The target is a cupin domain-containing protein from Nostocales, and the sequence used here may be only one domain of it. Cupins are named for their barrel-shaped fold of β-strands.

Target sequence: MTDTNELLKTGGGVDHLSSYLFHLEALPSNQHEGGNLRGANEENWPVLVGQNGAVYLIRLEPGGVREPHWHPNAWEINYVISGSAKWVILGTQQENYTFEARKGDVVFAPQGFFHYFENASDNEELVVFIVFNSSTSEAYNDIGIVNSISLIPNDILATLFGVSPDFFNNLPKIVKPVTIVKKRSSHS

The binder is an 86-residue helical minibinder, and the design process starts from this sequence.

Starting binder sequence: GSAEERRRALNVLLKLIGIYGKAKQLLAEAPNATPEERARADAVFEQMEKIMNQMLKDYAGNPKIKKLIENFKKEFKKIYDKFKAS

The two are predicted to dock like this:
Amino acid sequence: MTDTNELLKTGGGVDHLSSYLFHLEALPSNQHEGGNLRGANEENWPVLVGQNGAVYLIRLEPGGVREPHWHPNAWEINYVISGSAKWVILGTQQENYTFEARKGDVVFAPQGFFHYFENASDNEELVVFIVFNSSTSEAYNDIGIVNSISLIPNDILATLFGVSPDFFNNLPKIVKPVTIVKKRSSHS
Amino acid sequence: GSAEERRRALNVLLKLIGIYGKAKQLLAEAPNATPEERARADAVFEQMEKIMNQMLKDYAGNPKIKKLIENFKKEFKKIYDKFKAS
């Protein structure tokens, strides 16, 4: 006897039979050099409207980094499904909280706090499940450091770092979302 | 100043610039936004304003940083007022 429930799975996103089931892993991902991100929010999962919740799945290759960023309207809870991560949470008074998180660990990033993480392994993928207490998409929730730095004039950056403006003259100005990057190669 | 003072100023400035950039983005998108998209944008403006107000409390004892936050709040208010009027 064929199991008809298994025949009804069609791909990523909202299940064709139940609006309360979302096939997250099968969803097409936003690919970047260092990894990918996919998620469910109120724009692609309508039952989340008004529920203050969204979920994402991020995969980082060795050398992959989720850029420093923060969220104006949400905290972030991260569950490490597999692999290991080096996490940094930037405090409000120059305190940096740095730690490793491994399979089964949970990391909390407070609303409004800069944070980033990178794959801590040279040879294994990092997989992290992410929960926000806002149903809106990253277009509203994500403020990335690369775009922020790109908005600062080079003479101001130089003043803040105590260096010649020439340090920044070749820095690209990047206005599109970055999200995930990859470290420059190691030659080992 | 000192390296510590420069680091504090950079952390504050990066957050304020991020707020400014997001505000400009939301304003630029407003003419083509649906009512639902507009409500989402307005909620983000409100949260960013709350964040800057908290920053003023956190840095109340630092006149230079406080002034920086106040200057950014003025520019933010201009953007938010245009958004509300759009």
């Amino acid at each position: 006897m064929t199991d008809t429930n298994e025949l009804l799975k069609t791909g990523g996103g909202v299940d064709h039979l139940s609006s309360y089931l979302f096939h997250l892993e099968a969803l097409p991902s936003n690919q970047h050099e260092g990894g990918n991100l996919r998620g469910a929010n109120e724009e692609n999962w309508p039952v989340l409207v008004g529920q203050n919740g969204a979920v994402y799945l991020i995969r980082l290759e060795p050398g992959g980094v989720r850029e420093p960023h923060w969220h104006p309207n949400a905290w972030e809870i991260n569950y490490v499904i597999s692999g290991s991560a080096k996490w940094v949470i930037l405090g409000t008074q120059q305190e940096n909280y740095t730690f490793e998180a491994r399979k089964g660990d949970v990391v909390f990033a407070p609303q409004g706090f800069f944070h980033y993480f990178e794959n801590a392994s040279d040879n294994e993928e990092l997989v992290v499940f992410i929960v926000f207490n806002s149903s809106t998409s990253e277009a509203y929730n994500d403020i990335g450091i690369v775009n922020s730095i790109s908005l600062i004039p080079n003479d101001i950056l130089a003043t803040l770092f105590g260096v010649s403006p020439d340090f920044f003259n070749n820095l690209p100005k990047i206005v599109k979302p970055v999200t995930i990057v990859k470290k420059r190669s190691s030659h080992s | 100043g000192s390296a510590e003072e420069r680091r504090r100023a950079l952390n504050v400035l990066l957050k304020l610039i991020g707020i400014y950039g997001k505000a400009k983005q939301l304003l630029a998108e407003a003419p083509n936004a649906t009512p639902e998209e507009r409500a989402r944008a307005d909620a983000v403006f409100e949260q960013m304003e709350k964040i800057m107000n908290q920053m003023l409390k956190d840095y109340a004892g630092n006149p230079k940083i406080k002034k920086l936050i106040e200057n950014f709040k003025k520019e933010f208010k201009k953007i938010y007022d245009k958004f509300k009027a759009s």

The site on the target is largely nonpolar. Ile145, Ile149, Leu151, Ile152, Leu157, Leu160 and Phe161 form a greasy surface, and Trp70, Pro72, Phe114 and Tyr140 add aromatic and flat neighbours. Around them lie polar loops containing Asn73, Gln94 and the acidic pair Glu42 and Glu43. The binder's first helix covers the greasy surface with Leu13, Leu14 and Ile17, while its second helix runs past Pro72 and Tyr140, where Arg40 pairs with target Glu42. Both the structures and the binding outcomes described below are computed estimates, and none has been tested in the laboratory. Each mutant is compared with the parent, meaning the best design so far.

The first mutant carries Gly21→Pro, in the middle of the binder's first helix. Gly21 makes only slight contact with target Leu151. Affinity is predicted to be greatly decreased relative to the parent, which is therefore retained. The model finds no reliable placement for this mutant, so there are no new contacts to read. A likely reason is that proline, a rigid residue lacking the backbone N–H that helices use, disturbs the helix.

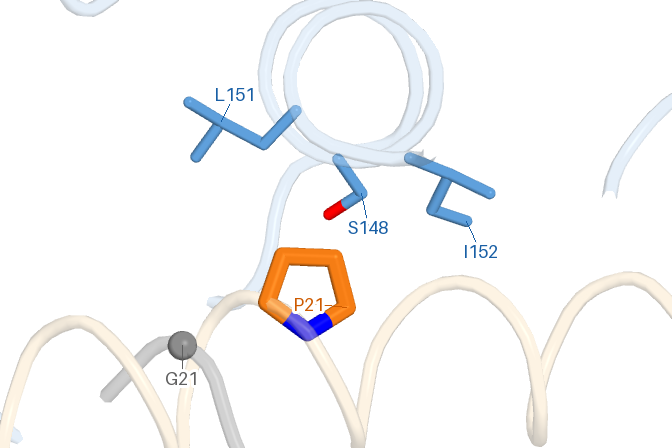
Gly21→Pro on the binder, with the old side chain in gray, the new one in orange and target residues Ser148, Leu151 and Ile152 in blue. In every panel, a dashed line is a polar contact in that particular model; the description keeps to bonds found in a majority of the models.

The next mutant combines Lys22→Trp on the first helix with Ile51→Tyr on the second. Lys22 hydrogen-bonds through its side chain to the backbone of target Ala139 and Asp142 and lies against Ile143; Ile51 rests on Trp70 and Pro72. Judged against the parent, the pair is predicted to confer severely diminished binding, and it is dropped. Its pose is too uncertain to interpret. Tryptophan cannot replace lysine's positive charge, which may matter here, but the two replacements are not separated.

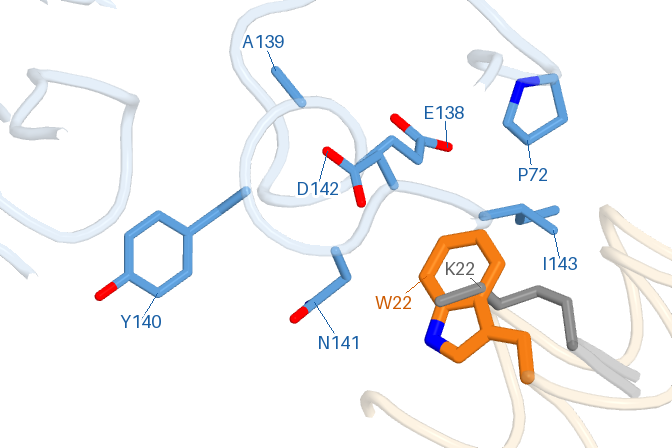
Lys22→Trp on the binder, beside target residues Pro72, Glu138, Ala139, Tyr140, Asn141, Asp142 and Ile143.

Glu4→Asp and Ala9→Lys are then introduced together near the start of the first helix. Glu4 lies against target Gln94, whereas Ala9 has no lasting contact. If both are introduced, the predicted verdict for binding is improvement, and this mutant becomes the parent. Neither new residue holds a steady contact of its own. Elsewhere, binder Ile17 gains Leu160 and Phe161 and Tyr20 gains Ile152, while Leu14 loses Ile149 and Lys15 loses Trp70. These shifts do not show which replacement helps, or how.

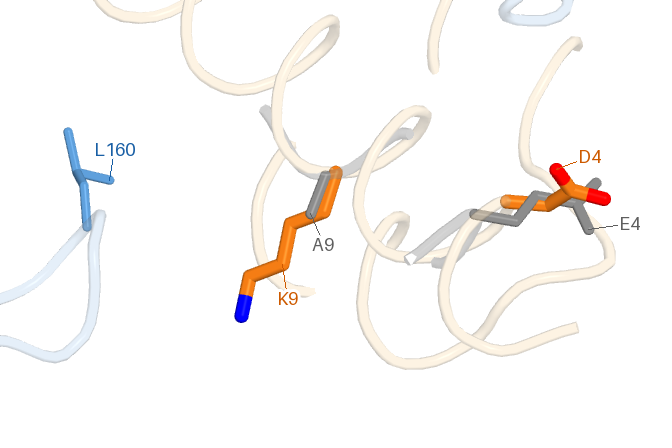
Glu4→Asp and Ala9→Lys, with the old binder laid onto the new pose and target Leu160 drawn.

Position 21 is revisited with Gly21→Thr, paired with Leu68→Thr on the third helix. Gly21 still only grazes Leu151, and Leu68 only grazes Leu160. If these replacements are made, the binder is predicted to bind the target far worse, so the parent stands. Once more no trustworthy pose emerges. Threonine, like proline, adds bulk where glycine has none, which may be part of the problem; the loss of a nonpolar side chain at position 68 could also contribute.

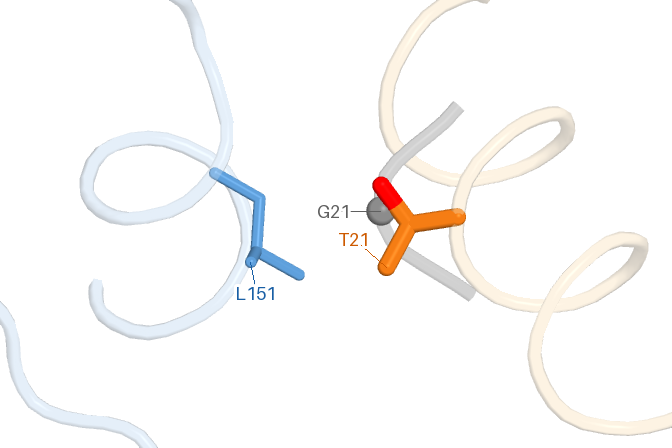
Gly21→Thr on the binder, close to target Leu151.

The following mutant joins Arg8→Glu and Val12→Leu on the first helix. Arg8 lies against target Gln94, and Val12 has no steady contact. Affinity is predicted to be decreased relative to the parent, and the pair is set aside. Glu8 keeps its contact with Gln94 and even hydrogen-bonds to it, while Leu12 gains nothing. Ile17 loses Phe161 and Phe72 loses Leu160, but why these distant contacts disappear is not clear from the model.

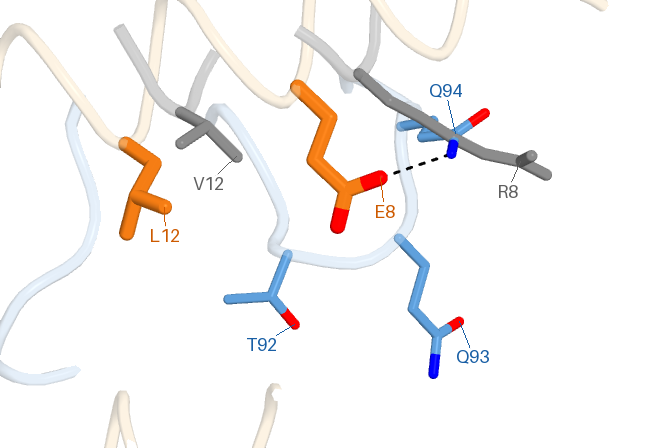
Arg8→Glu and Val12→Leu on the binder, with target residues Thr92, Gln93 and Gln94.

Leu10→Tyr, on the first helix, is combined with Lys50→Arg on the second. Leu10 has a marginal contact with target Phe161, and Lys50 has no steady one. Judged against the parent, the pair is predicted to confer improved binding, and it is carried forward. Tyr10 now sits firmly against Phe161, a plausible match of two aromatic rings. Arg50 remains without a steady contact. Lys15 regains Trp70 and Gln25 hydrogen-bonds to Asn147, though Leu14 loses Ile145. The tyrosine is the more visible change, but its share of the gain is not isolated.

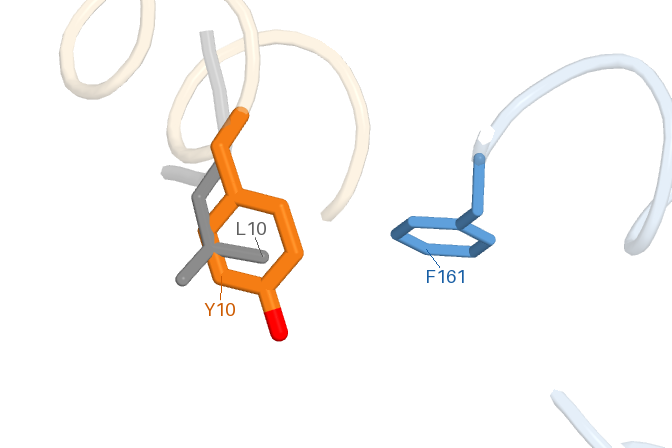
Leu10→Tyr on the binder, facing target Phe161.

Val44→Met is a single replacement on the second helix, where Val44 lies against target Tyr140. If it is introduced, the predicted verdict for binding is severe impairment, and the parent is kept. The model offers no dependable pose. Methionine is also nonpolar, so polarity cannot be the explanation; its longer side chain may simply fit poorly beside Tyr140.

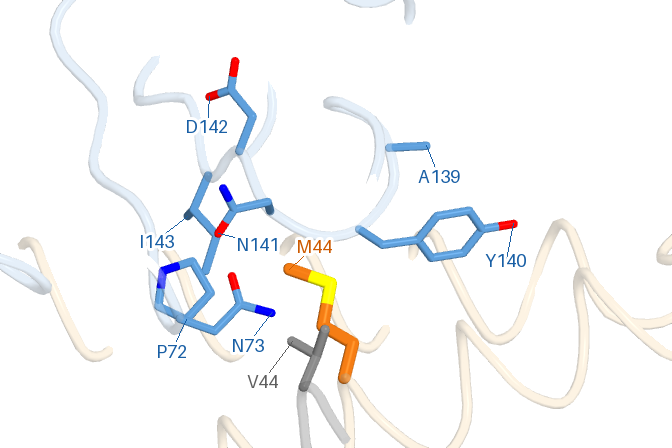
Val44→Met on the binder, among target residues Pro72, Asn73, Ala139, Tyr140, Asn141, Asp142 and Ile143.

Val44→His is tried next, together with Gln47→Glu one helical turn along. Val44 still touches Tyr140, while Gln47 lies against Pro72 and its side chain hydrogen-bonds to that residue's backbone. If both are made, the binder is predicted to bind the target much worse, and neither is retained. With no credible pose, the cause stays open. Histidine is bulkier and more polar than valine, and glutamate brings a negative charge, so either could be at fault.

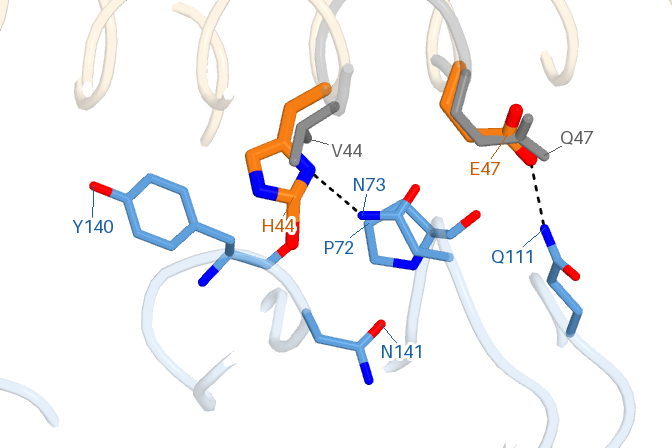
Val44→His and Gln47→Glu on the binder, beside target residues Pro72, Asn73, Gln111, Tyr140 and Asn141.

Lys15→Tyr and Ile19→Met both fall on the first helix. Lys15 lies along target Trp70 and hydrogen-bonds through its side chain to the backbone of Gly112; Ile19 also rests on Trp70. Affinity is predicted to be greatly decreased relative to the parent, which remains in place. Yet Tyr15 reaches more of the target, including Thr92, Phe113 and Phe114, and keeps a hydrogen bond to the Gly112 backbone, while Met19 still meets Trp70. The contacts therefore do not explain the result; loss of lysine's positive charge is one possibility.

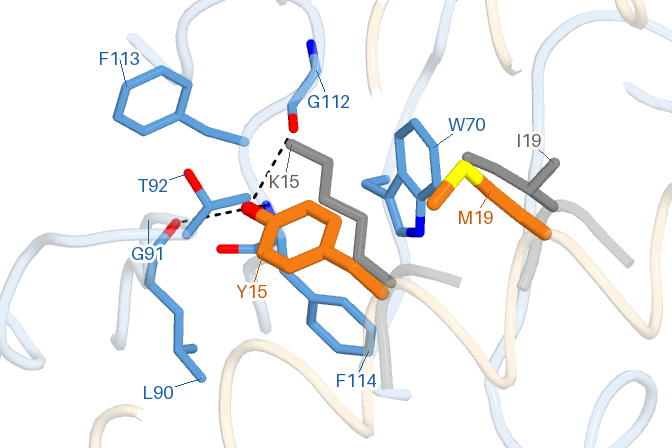
Lys15→Tyr and Ile19→Met on the binder, with target residues Trp70, Leu90, Gly91, Thr92, Gly112, Phe113 and Phe114.

Ile17→Val and Gly18→Ser are neighbours on the first helix. Ile17 is buried against target Ser148, Ile152, Leu160 and Phe161, whereas Gly18 only grazes Ile143 and Ser148. Judged against the parent, the pair is predicted to confer greatly improved binding, and it is adopted. Val17 keeps Ile152 and Phe161 but gives up Ser148 and Leu160. Ser18 hydrogen-bonds to Trp70, lies against Phe114, and bonds through its own backbone to Ser148. A small polar side chain appears to suit this spot, although the two replacements are not tested apart.

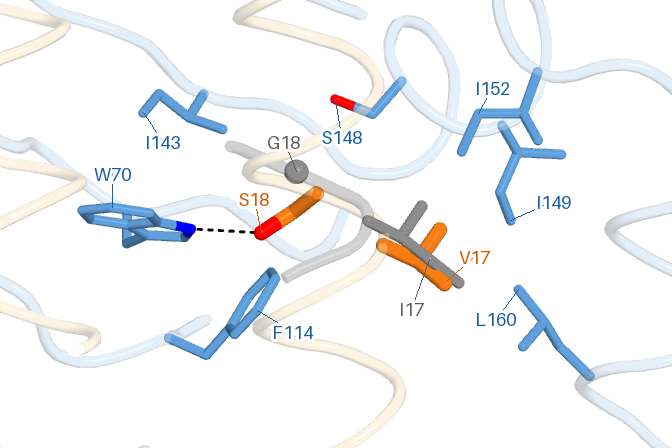
Ile17→Val and Gly18→Ser on the binder, with target residues Trp70, Phe114, Ile143, Ser148, Ile149, Ile152 and Leu160.

Ile51→His is made alone on the second helix, where Ile51 now lies against target Trp70. If it is introduced, the predicted verdict for binding is essentially no change, and the parent is kept. His51 retains Trp70, adds Gln111 and hydrogen-bonds to the backbone of Pro72. Val44 loses Pro72 and Tyr59 loses its hydrogen bond to Gln94, which may offset those gains.

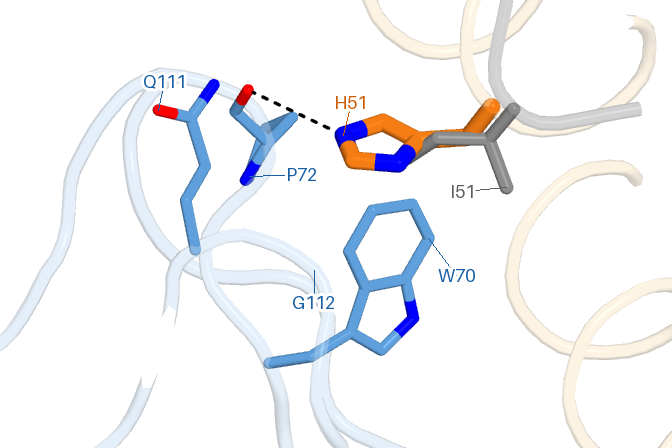
Ile51→His on the binder, near target residues Trp70, Pro72, Gln111 and Gly112.

Ser18→Pro probes the recently introduced serine, with its hydrogen bond to Trp70, its contact with Phe114 and its backbone bond to Ser148. If it is made, the binder is predicted to bind the target far worse, and Ser18 stays. No usable pose results. Proline has neither the hydroxyl group nor the backbone N–H of serine, and it fits badly inside a helix; any of these may account for the loss.

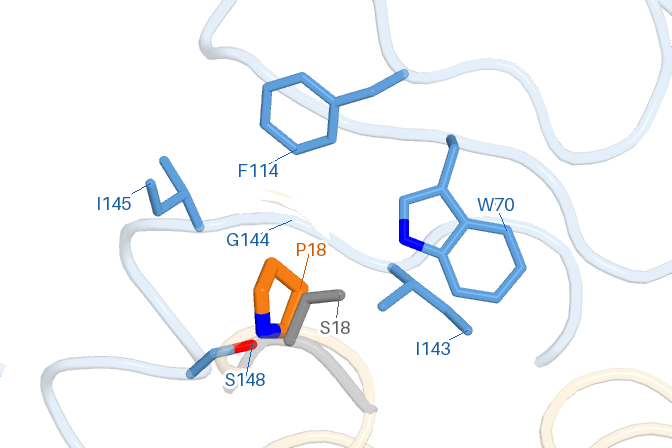
Ser18→Pro on the binder, among target residues Trp70, Phe114, Ile143, Gly144, Ile145 and Ser148.

Two replacements on the second helix follow: Ala41→Ile and Ile51→Glu. Ala41 just brushes target Tyr140, and Ile51 lies against Trp70. Affinity is predicted to be greatly decreased relative to the parent, and both are discarded. The predicted pose is not reliable. A negative charge in place of a nonpolar side chain beside Trp70 is a plausible fault, but the added bulk at position 41 could be equally responsible.

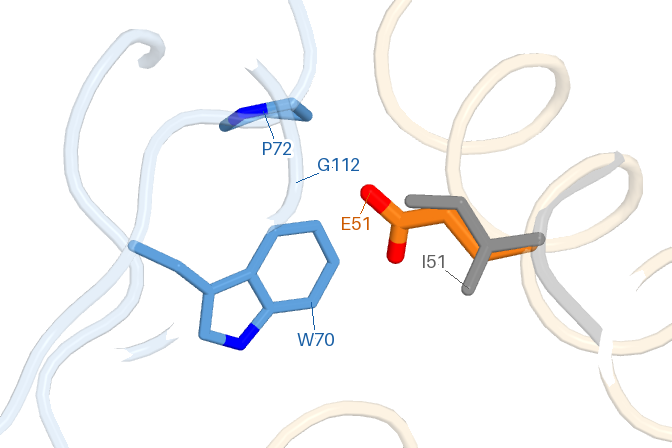
Ile51→Glu, with the variant laid onto the earlier design's pose and target residues Trp70, Pro72 and Gly112 drawn.

Asn11→Ile is paired with Val17→Ile, which restores the original residue at position 17. Asn11 has faint contacts with target Leu90, Gln94 and Asn96; Val17 lies against Ile152 and Phe161. Judged against the parent, the pair is predicted to confer severely diminished binding, and Asn11 and Val17 remain. Ile17 touches more than valine did, adding Ile145, Ser148 and Ile149, but Ser18 loses Phe114. The larger side chain may crowd its neighbour, and replacing polar Asn11 may also cost something.

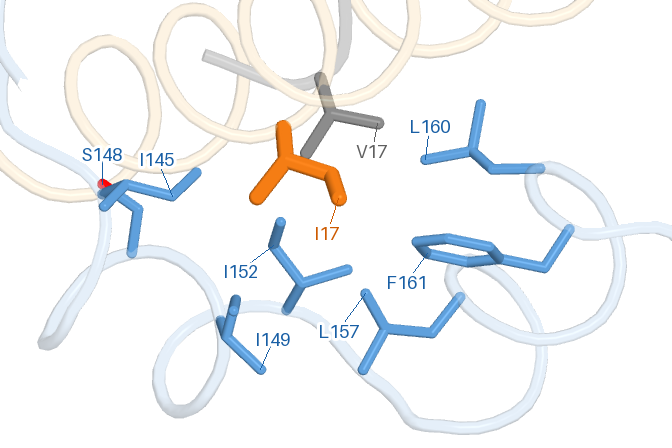
Val17→Ile on the binder, with target residues Ile145, Ser148, Ile149, Ile152, Leu157, Leu160 and Phe161.

Leu13→His and Lys15→Leu again alter the first helix. Leu13 lies against target Leu160 and Phe161; Lys15 touches Trp70 and Phe114, and its side chain hydrogen-bonds to the backbone of Gly112. If both are introduced, the predicted verdict for binding is severe impairment, and the parent is unchanged. His13 has no steady contact left, and Leu15 keeps the two rings but not the hydrogen bond. Polar histidine probably suits the greasy patch poorly, though the pair leaves the blame shared.

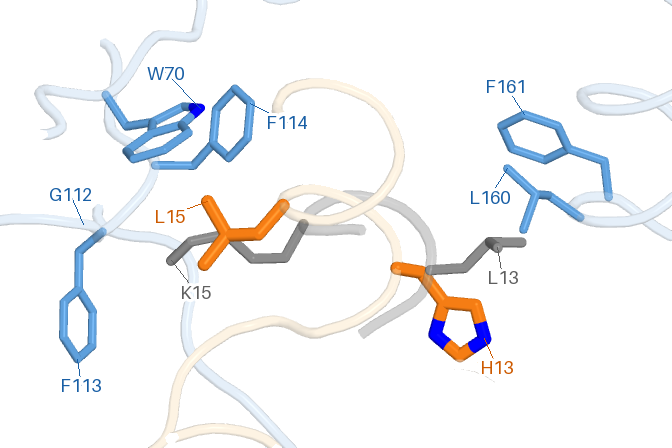
Leu13→His and Lys15→Leu on the binder, with target residues Trp70, Gly112, Phe113, Phe114, Leu160 and Phe161.

Gln47→Gly removes a whole side chain from the second helix, where Gln47 lies against target Pro72. If it is made, the binder is predicted to bind the target better, and Gly47 is carried forward. Gly47 itself only skims Pro72 and Asn73. Around it, however, Ala43 forms a backbone hydrogen bond to Asn73, Arg50 hydrogen-bonds to Asn73, and Tyr59 hydrogen-bonds to the backbone of Thr92. Less bulk here may let the neighbours engage the loop, even though glycine usually loosens a helix.

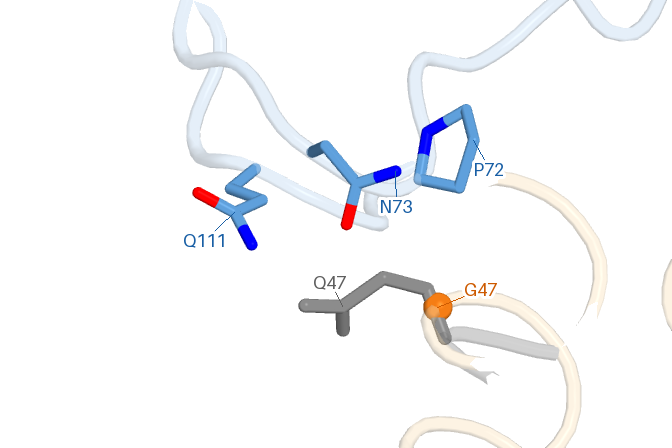
Gln47→Gly on the binder, beside target residues Pro72, Asn73 and Gln111.

Glu37→Tyr and Arg50→Tyr are both on the second helix. Glu37 lies against target Tyr140, and Arg50 hydrogen-bonds to Asn73. Affinity is predicted to be decreased relative to the parent, so neither is kept. Tyr37 holds its place on Tyr140, but Tyr50 only skims Gln111 and the bond to Asn73 is gone. That loss may explain part of the decline, and Lys22 also loses its backbone bond to Ser148.

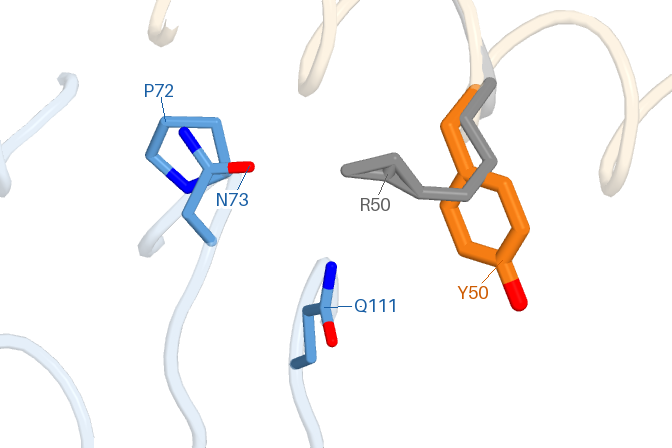
Arg50→Tyr on the binder, near target residues Pro72, Asn73 and Gln111.

The best design overall is thus the parent that carries Gln47→Gly, together with Glu4→Asp, Ala9→Lys, Leu10→Tyr, Lys50→Arg, Ile17→Val and Gly18→Ser. It is predicted to bind far better than the starting design.

Final binder sequence: GSADERRRKYNVLLKLVSIYGKAKQLLAEAPNATPEERARADAVFEGMERIMNQMLKDYAGNPKIKKLIENFKKEFKKIYDKFKAS

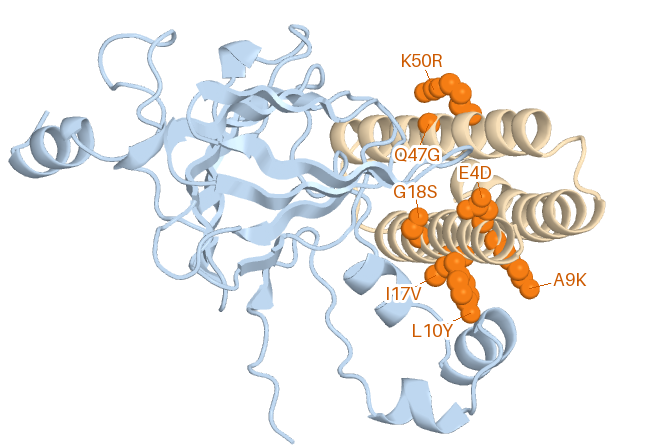
The whole final complex, with the target in pale blue, the binder in pale orange and the side chains that differ from the start as orange spheres.

Taken together, the predictions favour a binder whose first helix presents nonpolar side chains to the target's greasy surface: Leu13 and Tyr10 toward Leu160 and Phe161, Leu14 toward Ile145 and Phe114, and a compact Val17 toward Ile152. Position 18 wants something small and polar that reaches Trp70, and serine serves well in the model. Positions 15 and 22 appear to want lysine, whose side chain bonds to the backbone of Gly112 and Ala139 respectively, although every replacement there came with another.

On the second helix, Arg40 suits acidic Glu42 and Glu43, valine is preferred at position 44 beside Tyr140, and Arg50 can bond to Asn73. Position 47 favours glycine over glutamine. Position 51 accepts isoleucine or histidine against Trp70, while tyrosine and glutamate appear there only in poorly ranked pairs.

The clearest thing to avoid is proline within the first helix, at position 18 or 21. Extra bulk at position 21 and methionine at position 44 are also disfavoured, and a polar residue at position 13 looks risky. Finally, more contact is not in itself a sign of better predicted binding: Tyr15 and Ile17 both touch more of the target, yet each belongs to a mutant that ranks far below its parent.